# Reshaping a minibinder against an FHA domain-containing protein

The surface this binder covers is a patch of beta strands and neighbouring loops, where hydrophobic side chains lie among acidic and polar ones. It belongs to an FHA domain-containing protein from Microbacteriaceae.

Target sequence: MPILLTVNSERFVLRDPETISRIHAEIEAAVRTHGRLVIVGDRPDSPEVLITPTTRVRIDILEDNADDLDADGEGVTFVDFEKY

Starting minibinder, 89 residues: SKLSDEELFKIVAIEIKKGNLDKIAKILIEQDSSFDLFKSKGDIKIKFTKPDGNILTFYFDKDGHFSIYDEKGNKLKSFKFDGDIFKKQ

Every structure and binding verdict here is a prediction from a computed model of the interface, not a measurement. Each variant is built on, and compared with, the best design so far, called the reference.

## Y69F

In terms of predicted binding, Y69F is neither a gain nor a loss relative to the starting design. Phe69, in the binder's fourth strand, rests against target Tyr84. The starting design cannot be placed reliably on the target, leaving no earlier contacts to compare, but it remains the reference.

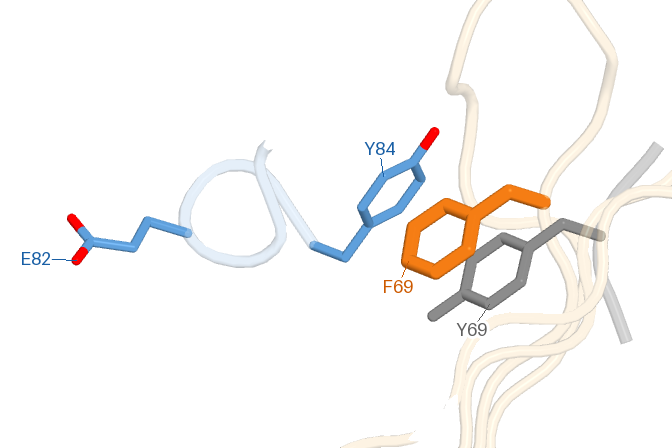
Y69F near target Glu82 and Tyr84, with the old side chain gray, the new one orange and target residues blue. Here and below, any dashes link polar atoms that lie close in one sampled model; the discussion ignores those that don't recur across predictions.

## D22E/D36N/D43K

After D22E/D36N/D43K, the binder is expected to gain affinity, and this variant becomes the reference. A defined pose emerges: Glu22 in the binder's second helix touches target His34, and Lys43 in its second strand meets target Phe81. Asn36, in its first strand, hydrogen-bonds to the backbone of target Val7 and lies against target Glu10. Shedding negative charge may suit this acidic surface, though no single replacement can take the credit.

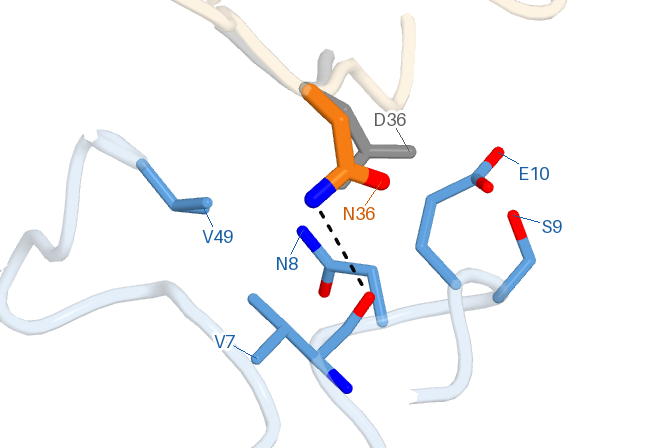
D36N with target Val7, Asn8, Ser9, Glu10 and Val49.

## Y59H

With Y59H present, the binder's predicted grip stays about the same. In its third strand, His59 keeps tyrosine's contact with target Tyr84 but loses the packing and hydrogen bond with target Phe81. Binder Lys45 bonds to that backbone instead, perhaps compensating, while binder Phe38 and Lys43 lose contact with target Phe78 and Phe81, respectively. Tyr59 stays.

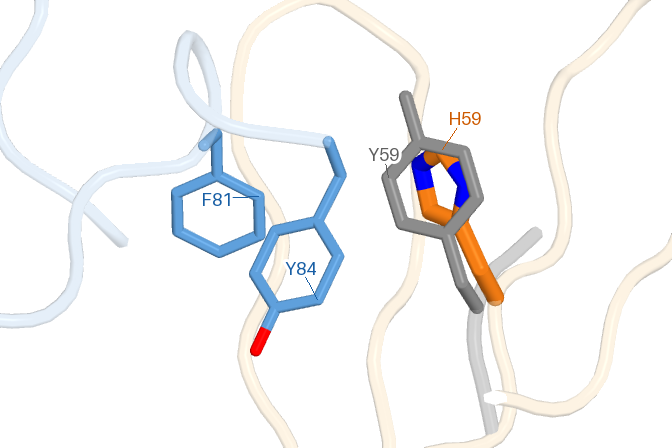
Y59H beside target Phe81 and Tyr84.

## L37H/K39R/K45Q

Set against the reference, L37H/K39R/K45Q is predicted to bind far worse. In the reference, binder Leu37 and Lys39 pair backbone to backbone with target Leu50 and Glu48, and binder Lys45 touches target Phe81. The variant has no dependable pose. Disturbed pairing along the first strand is a plausible cause, but the replacements cannot be separated.

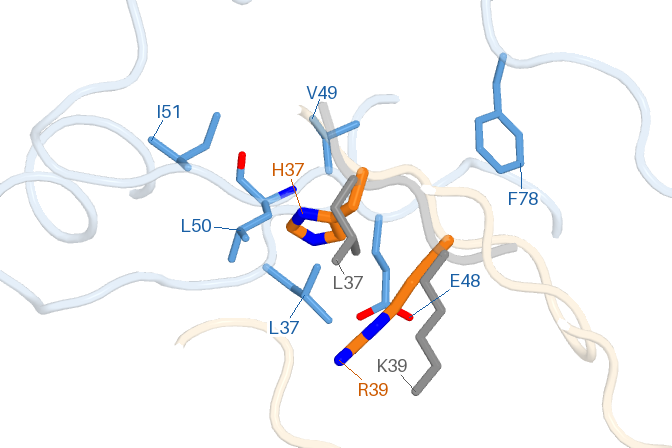
K39R and L37H laid onto the earlier design's pose, near target Leu37, Glu48, Val49 and Leu50.

## S40Q

For modelled binding, S40Q is an improvement, and it is carried forward. Ser40, in the binder's first strand, touches target Pro47, Phe78 and Phe81. Glutamine gives up Phe81 but adds a hydrogen bond to the backbone of target Asp45, which binder Lys41 now touches too. The longer reach of its amide probably helps.

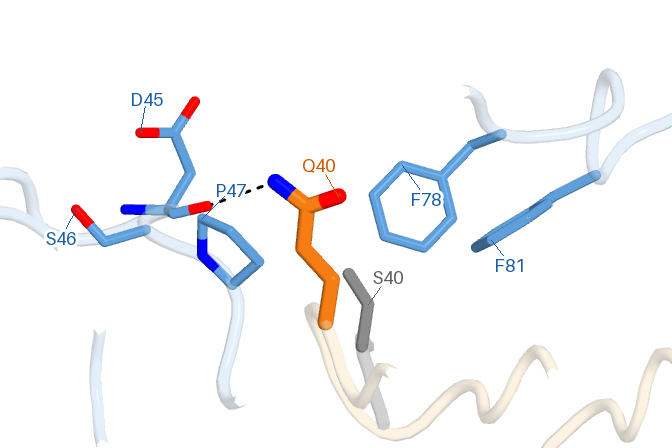
S40Q among target Asp45, Ser46, Pro47, Phe78 and Phe81.

## K39H

After K39H, the binder shows a predicted loss in affinity. His39 preserves the backbone pairing with target Glu48 and adds a hydrogen bond to it, but loses lysine's packing against target Leu37 and Glu48. That packing may be worth more than the new bond.

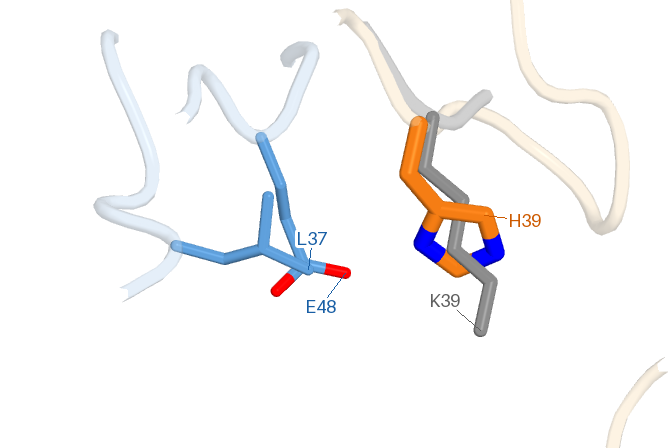
K39H with target Leu37 and Glu48, the old binder laid onto the new pose.

## E22L/N36T/K45E

Once E22L/N36T/K45E is present, the binder's hold is expected to loosen greatly. No reliable pose remains. In the reference, binder Glu22 touches target His34, while binder Asn36 and Lys45 hydrogen-bond to the target backbone at Val7 and Thr77. Losing the amide at 36 or reversing the charge at 45 could each be costly.

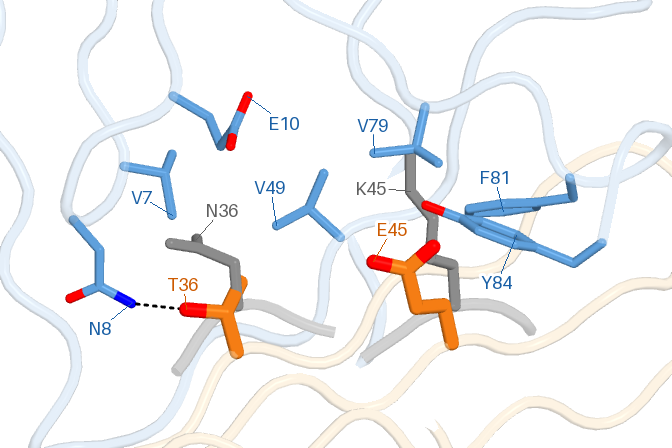
K45E and N36T with target Val7, Asn8, Glu10, Val79 and Phe81.

## Y59F

Compared with the reference, Y59F is judged equivalent in computed binding. Without the hydroxyl, the binder's ring still meets target Phe81 but no longer Tyr84, a contact that seems dispensable here. The replacement is not kept.

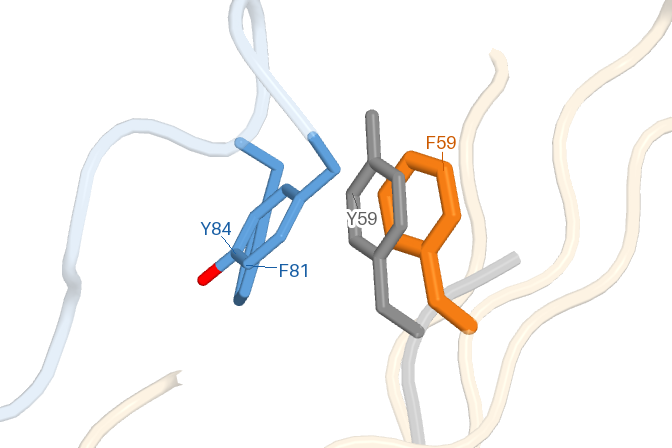
Y59F beside target Phe81 and Tyr84.

## Y59T

In predicted binding, Y59T is neither a step forward nor a step back. The small threonine loses the ring's contacts with target Phe81 and Tyr84 and makes no lasting ones of its own. Tyr59 stays, although the neutral results for histidine, phenylalanine and threonine suggest it contributes little.

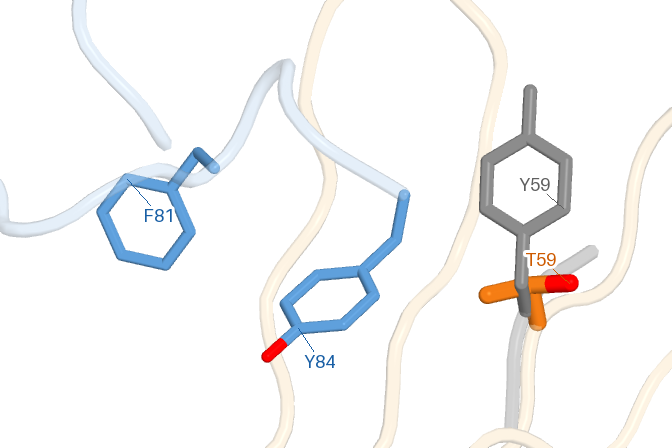
Y59T with target Phe81 and Tyr84.

## A25R

After A25R, modelled affinity falls below that of the reference. Ala25, in the binder's second helix, only grazes target His34, Leu50 and Thr52, whereas arginine settles against Thr52. A long, charged side chain may be awkward so near target Leu50, though the contacts show no clear penalty.

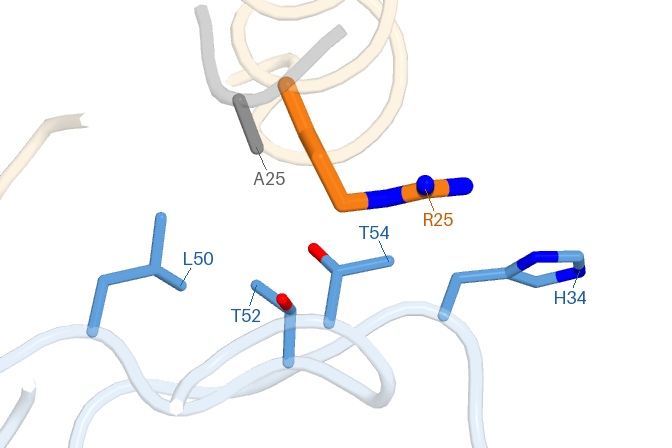
A25R with target His34, Leu50, Thr52 and Thr54.

## K75A

With K75A in place, the binder's hold is predicted to stay level. Lys75 sits in a binder loop and leans on target Tyr84, while alanine makes no persistent contact. That interaction appears to matter little, and the reference is unchanged.

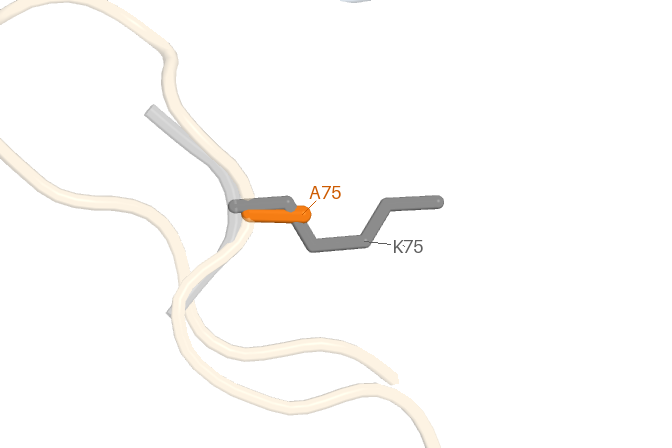
K75A, the old binder laid onto the new pose, with no target residue close enough to draw.

## K47R

Weighed against the reference, K47R comes out worse in predicted binding. At this position in the binder's second strand, both lysine and arginine form a salt bridge with target Glu10, so the contacts do not explain the loss.

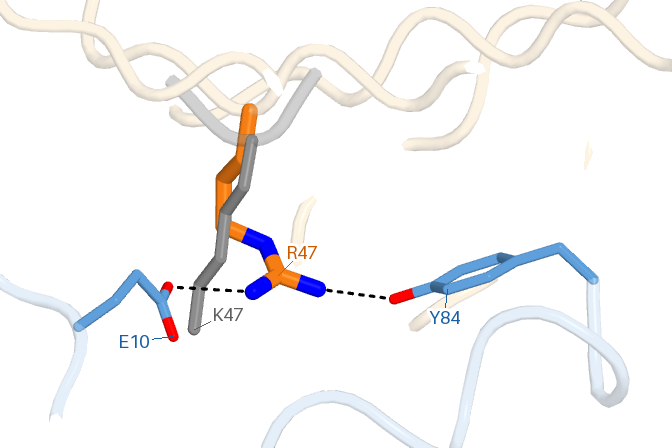
K47R with target Glu10 and Tyr84.

## Q40W/Y69F/K75L

In terms of computed binding, Q40W/Y69F/K75L is a step backward. Binder Trp40 keeps the hydrogen bond to target Asp45 and the contact with Pro47, but trades target Phe78 for Phe81 and Glu82. Binder Phe69 settles on target Tyr84, which position 75 releases. Elsewhere, binder Asn36 gains a bond to target Asn8, and binder Tyr59 leaves target Phe81. Since Y69F and K75A are neutral in earlier designs, suspicion falls on the bulky tryptophan, without proof.

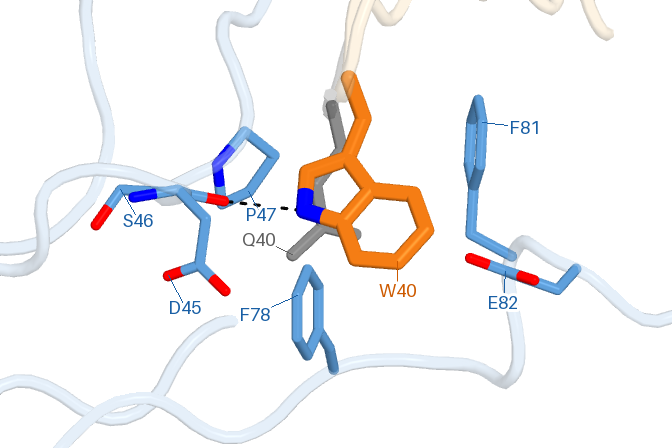
Q40W among target Asp45, Pro47, Phe78, Phe81 and Glu82.

## E22L

After E22L, expected affinity is on a par with the reference. Leucine keeps the contact with target His34 and also reaches target Gly35, to no evident benefit, so binder Glu22 stays. This suggests that the large loss with E22L/N36T/K45E involves N36T, K45E or both.

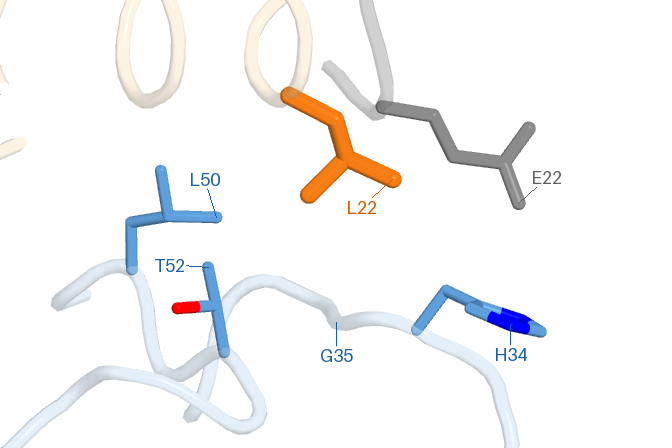
E22L near target His34, Gly35, Leu50 and Thr52.

## F38I

Provided F38I is present, the binder's hold is predicted to tighten greatly, and this variant becomes the reference. Phe38, in the binder's first strand, contacts target Glu10, Phe12, Val49 and Phe78; isoleucine touches just Glu10 and Val76. The salt bridge from binder Lys47 to target Glu10 also disappears.

However, the preceding binder loop now engages. The backbones of Ser33 and Ser34 hydrogen-bond to target Thr54 and Asn8, and binder Phe35 rests on target Leu50. The smaller, beta-branched isoleucine suits a strand and may let this whole stretch sit closer.

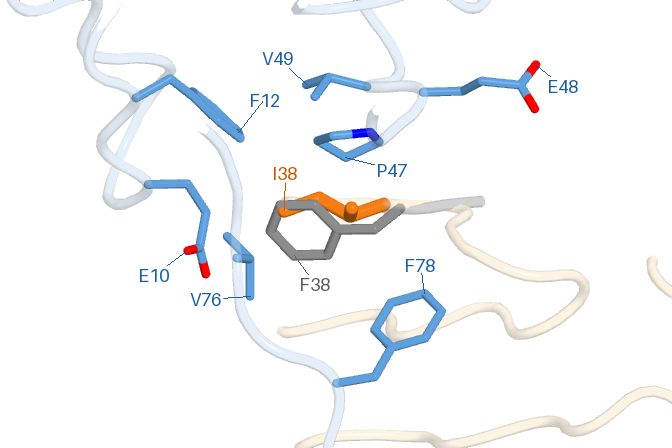
F38I among target Glu10, Phe12, Val49, Val76 and Phe78.

## K39R

Next to this reference, K39R is judged worse in modelled binding. Arginine retains the pairing and packing with target Glu48 and even adds a salt bridge. Yet binder Ser33, Ser34 and Phe35 lose their newly gained contacts, which probably outweighs the charge pair.

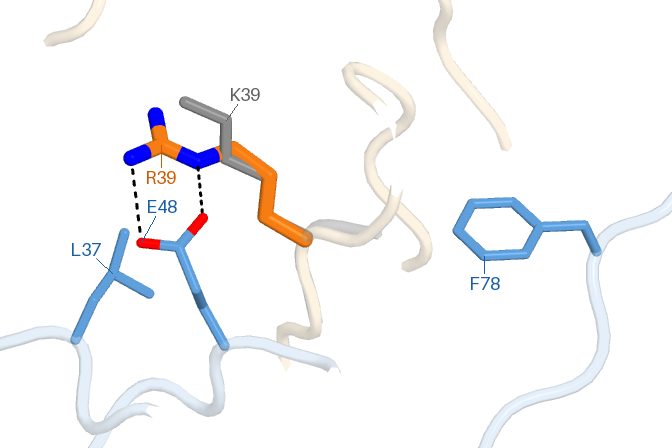
K39R with target Leu37, Glu48 and Phe78.

## K39F

For predicted binding, K39F is a large step backward. Phenylalanine still pairs with and lies against target Glu48, but the bonds from binder Ser33 and Ser34 to target Thr54 and Asn8 vanish. Also removing a positive charge beside the glutamate may explain why it fares worse than arginine.

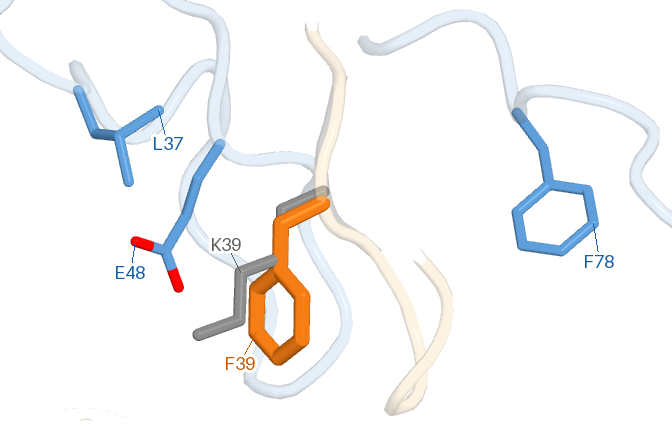
K39F with target Leu37, Glu48 and Phe78.

## S33V/N36R/H65Y

After S33V/N36R/H65Y, the binder is expected to suffer a large loss in affinity. It can no longer be placed with confidence. All three positions contact the target in the reference: Ser33 at target Thr54, Asn36 at target Val7, Ser9 and Glu10, and fourth-strand His65 at target Tyr84. Losing asparagine's hydrogen bonds is a plausible cause, but N36R is never tested alone.

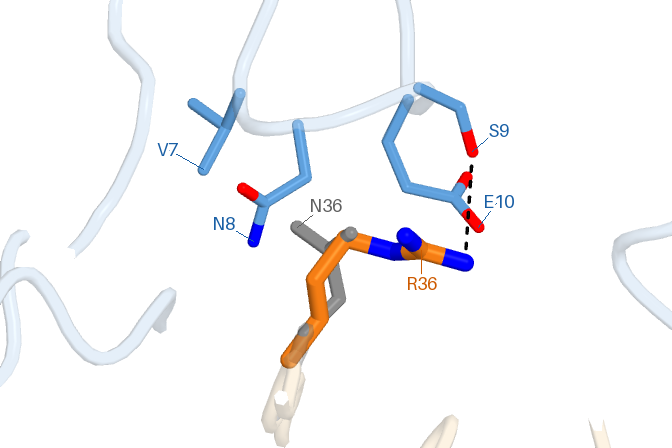
N36R with target Val7, Asn8, Ser9 and Glu10.

## What this target wants from a binder

The best design carries D22E/D36N/F38I/S40Q/D43K. It has a confidently modelled interface and is predicted to bind far better than the start.

Final sequence: SKLSDEELFKIVAIEIKKGNLEKIAKILIEQDSSFNLIKQKGKIKIKFTKPDGNILTFYFDKDGHFSIYDEKGNKLKSFKFDGDIFKKQ

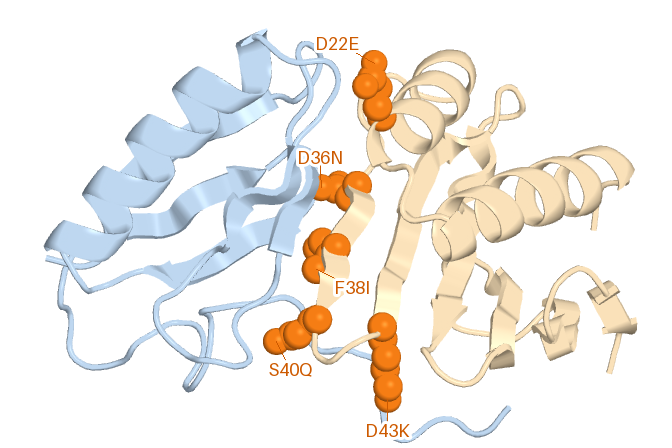
The final complex, with the target pale blue, the binder pale orange and side chains that differ from the start as orange spheres.

The predictions favor an interface built around the binder's first strand, with Leu37 and Lys39 pairing to the backbone of target Leu50 and Glu48. Position 38 does better with compact isoleucine than with phenylalanine, and position 40 with glutamine, long enough to reach target Asp45, than with serine. At 39, lysine beats histidine, arginine and phenylalanine.

Asparagine at 36, bonding to target Val7 and Ser9, and lysine at 43, which ends up in a salt bridge with target Asp80, also look suitable, though neither is tested in isolation. Binder positions 22, 59 and 75 tolerate the single replacements tried.

The predictions argue against arginine at binder positions 25 and 47 and, less certainly, against bulk at 40 or negative charge at 45. They also disfavor changes that detach the binder loop from Ser33 to Phe35, even when a new salt bridge comes in exchange.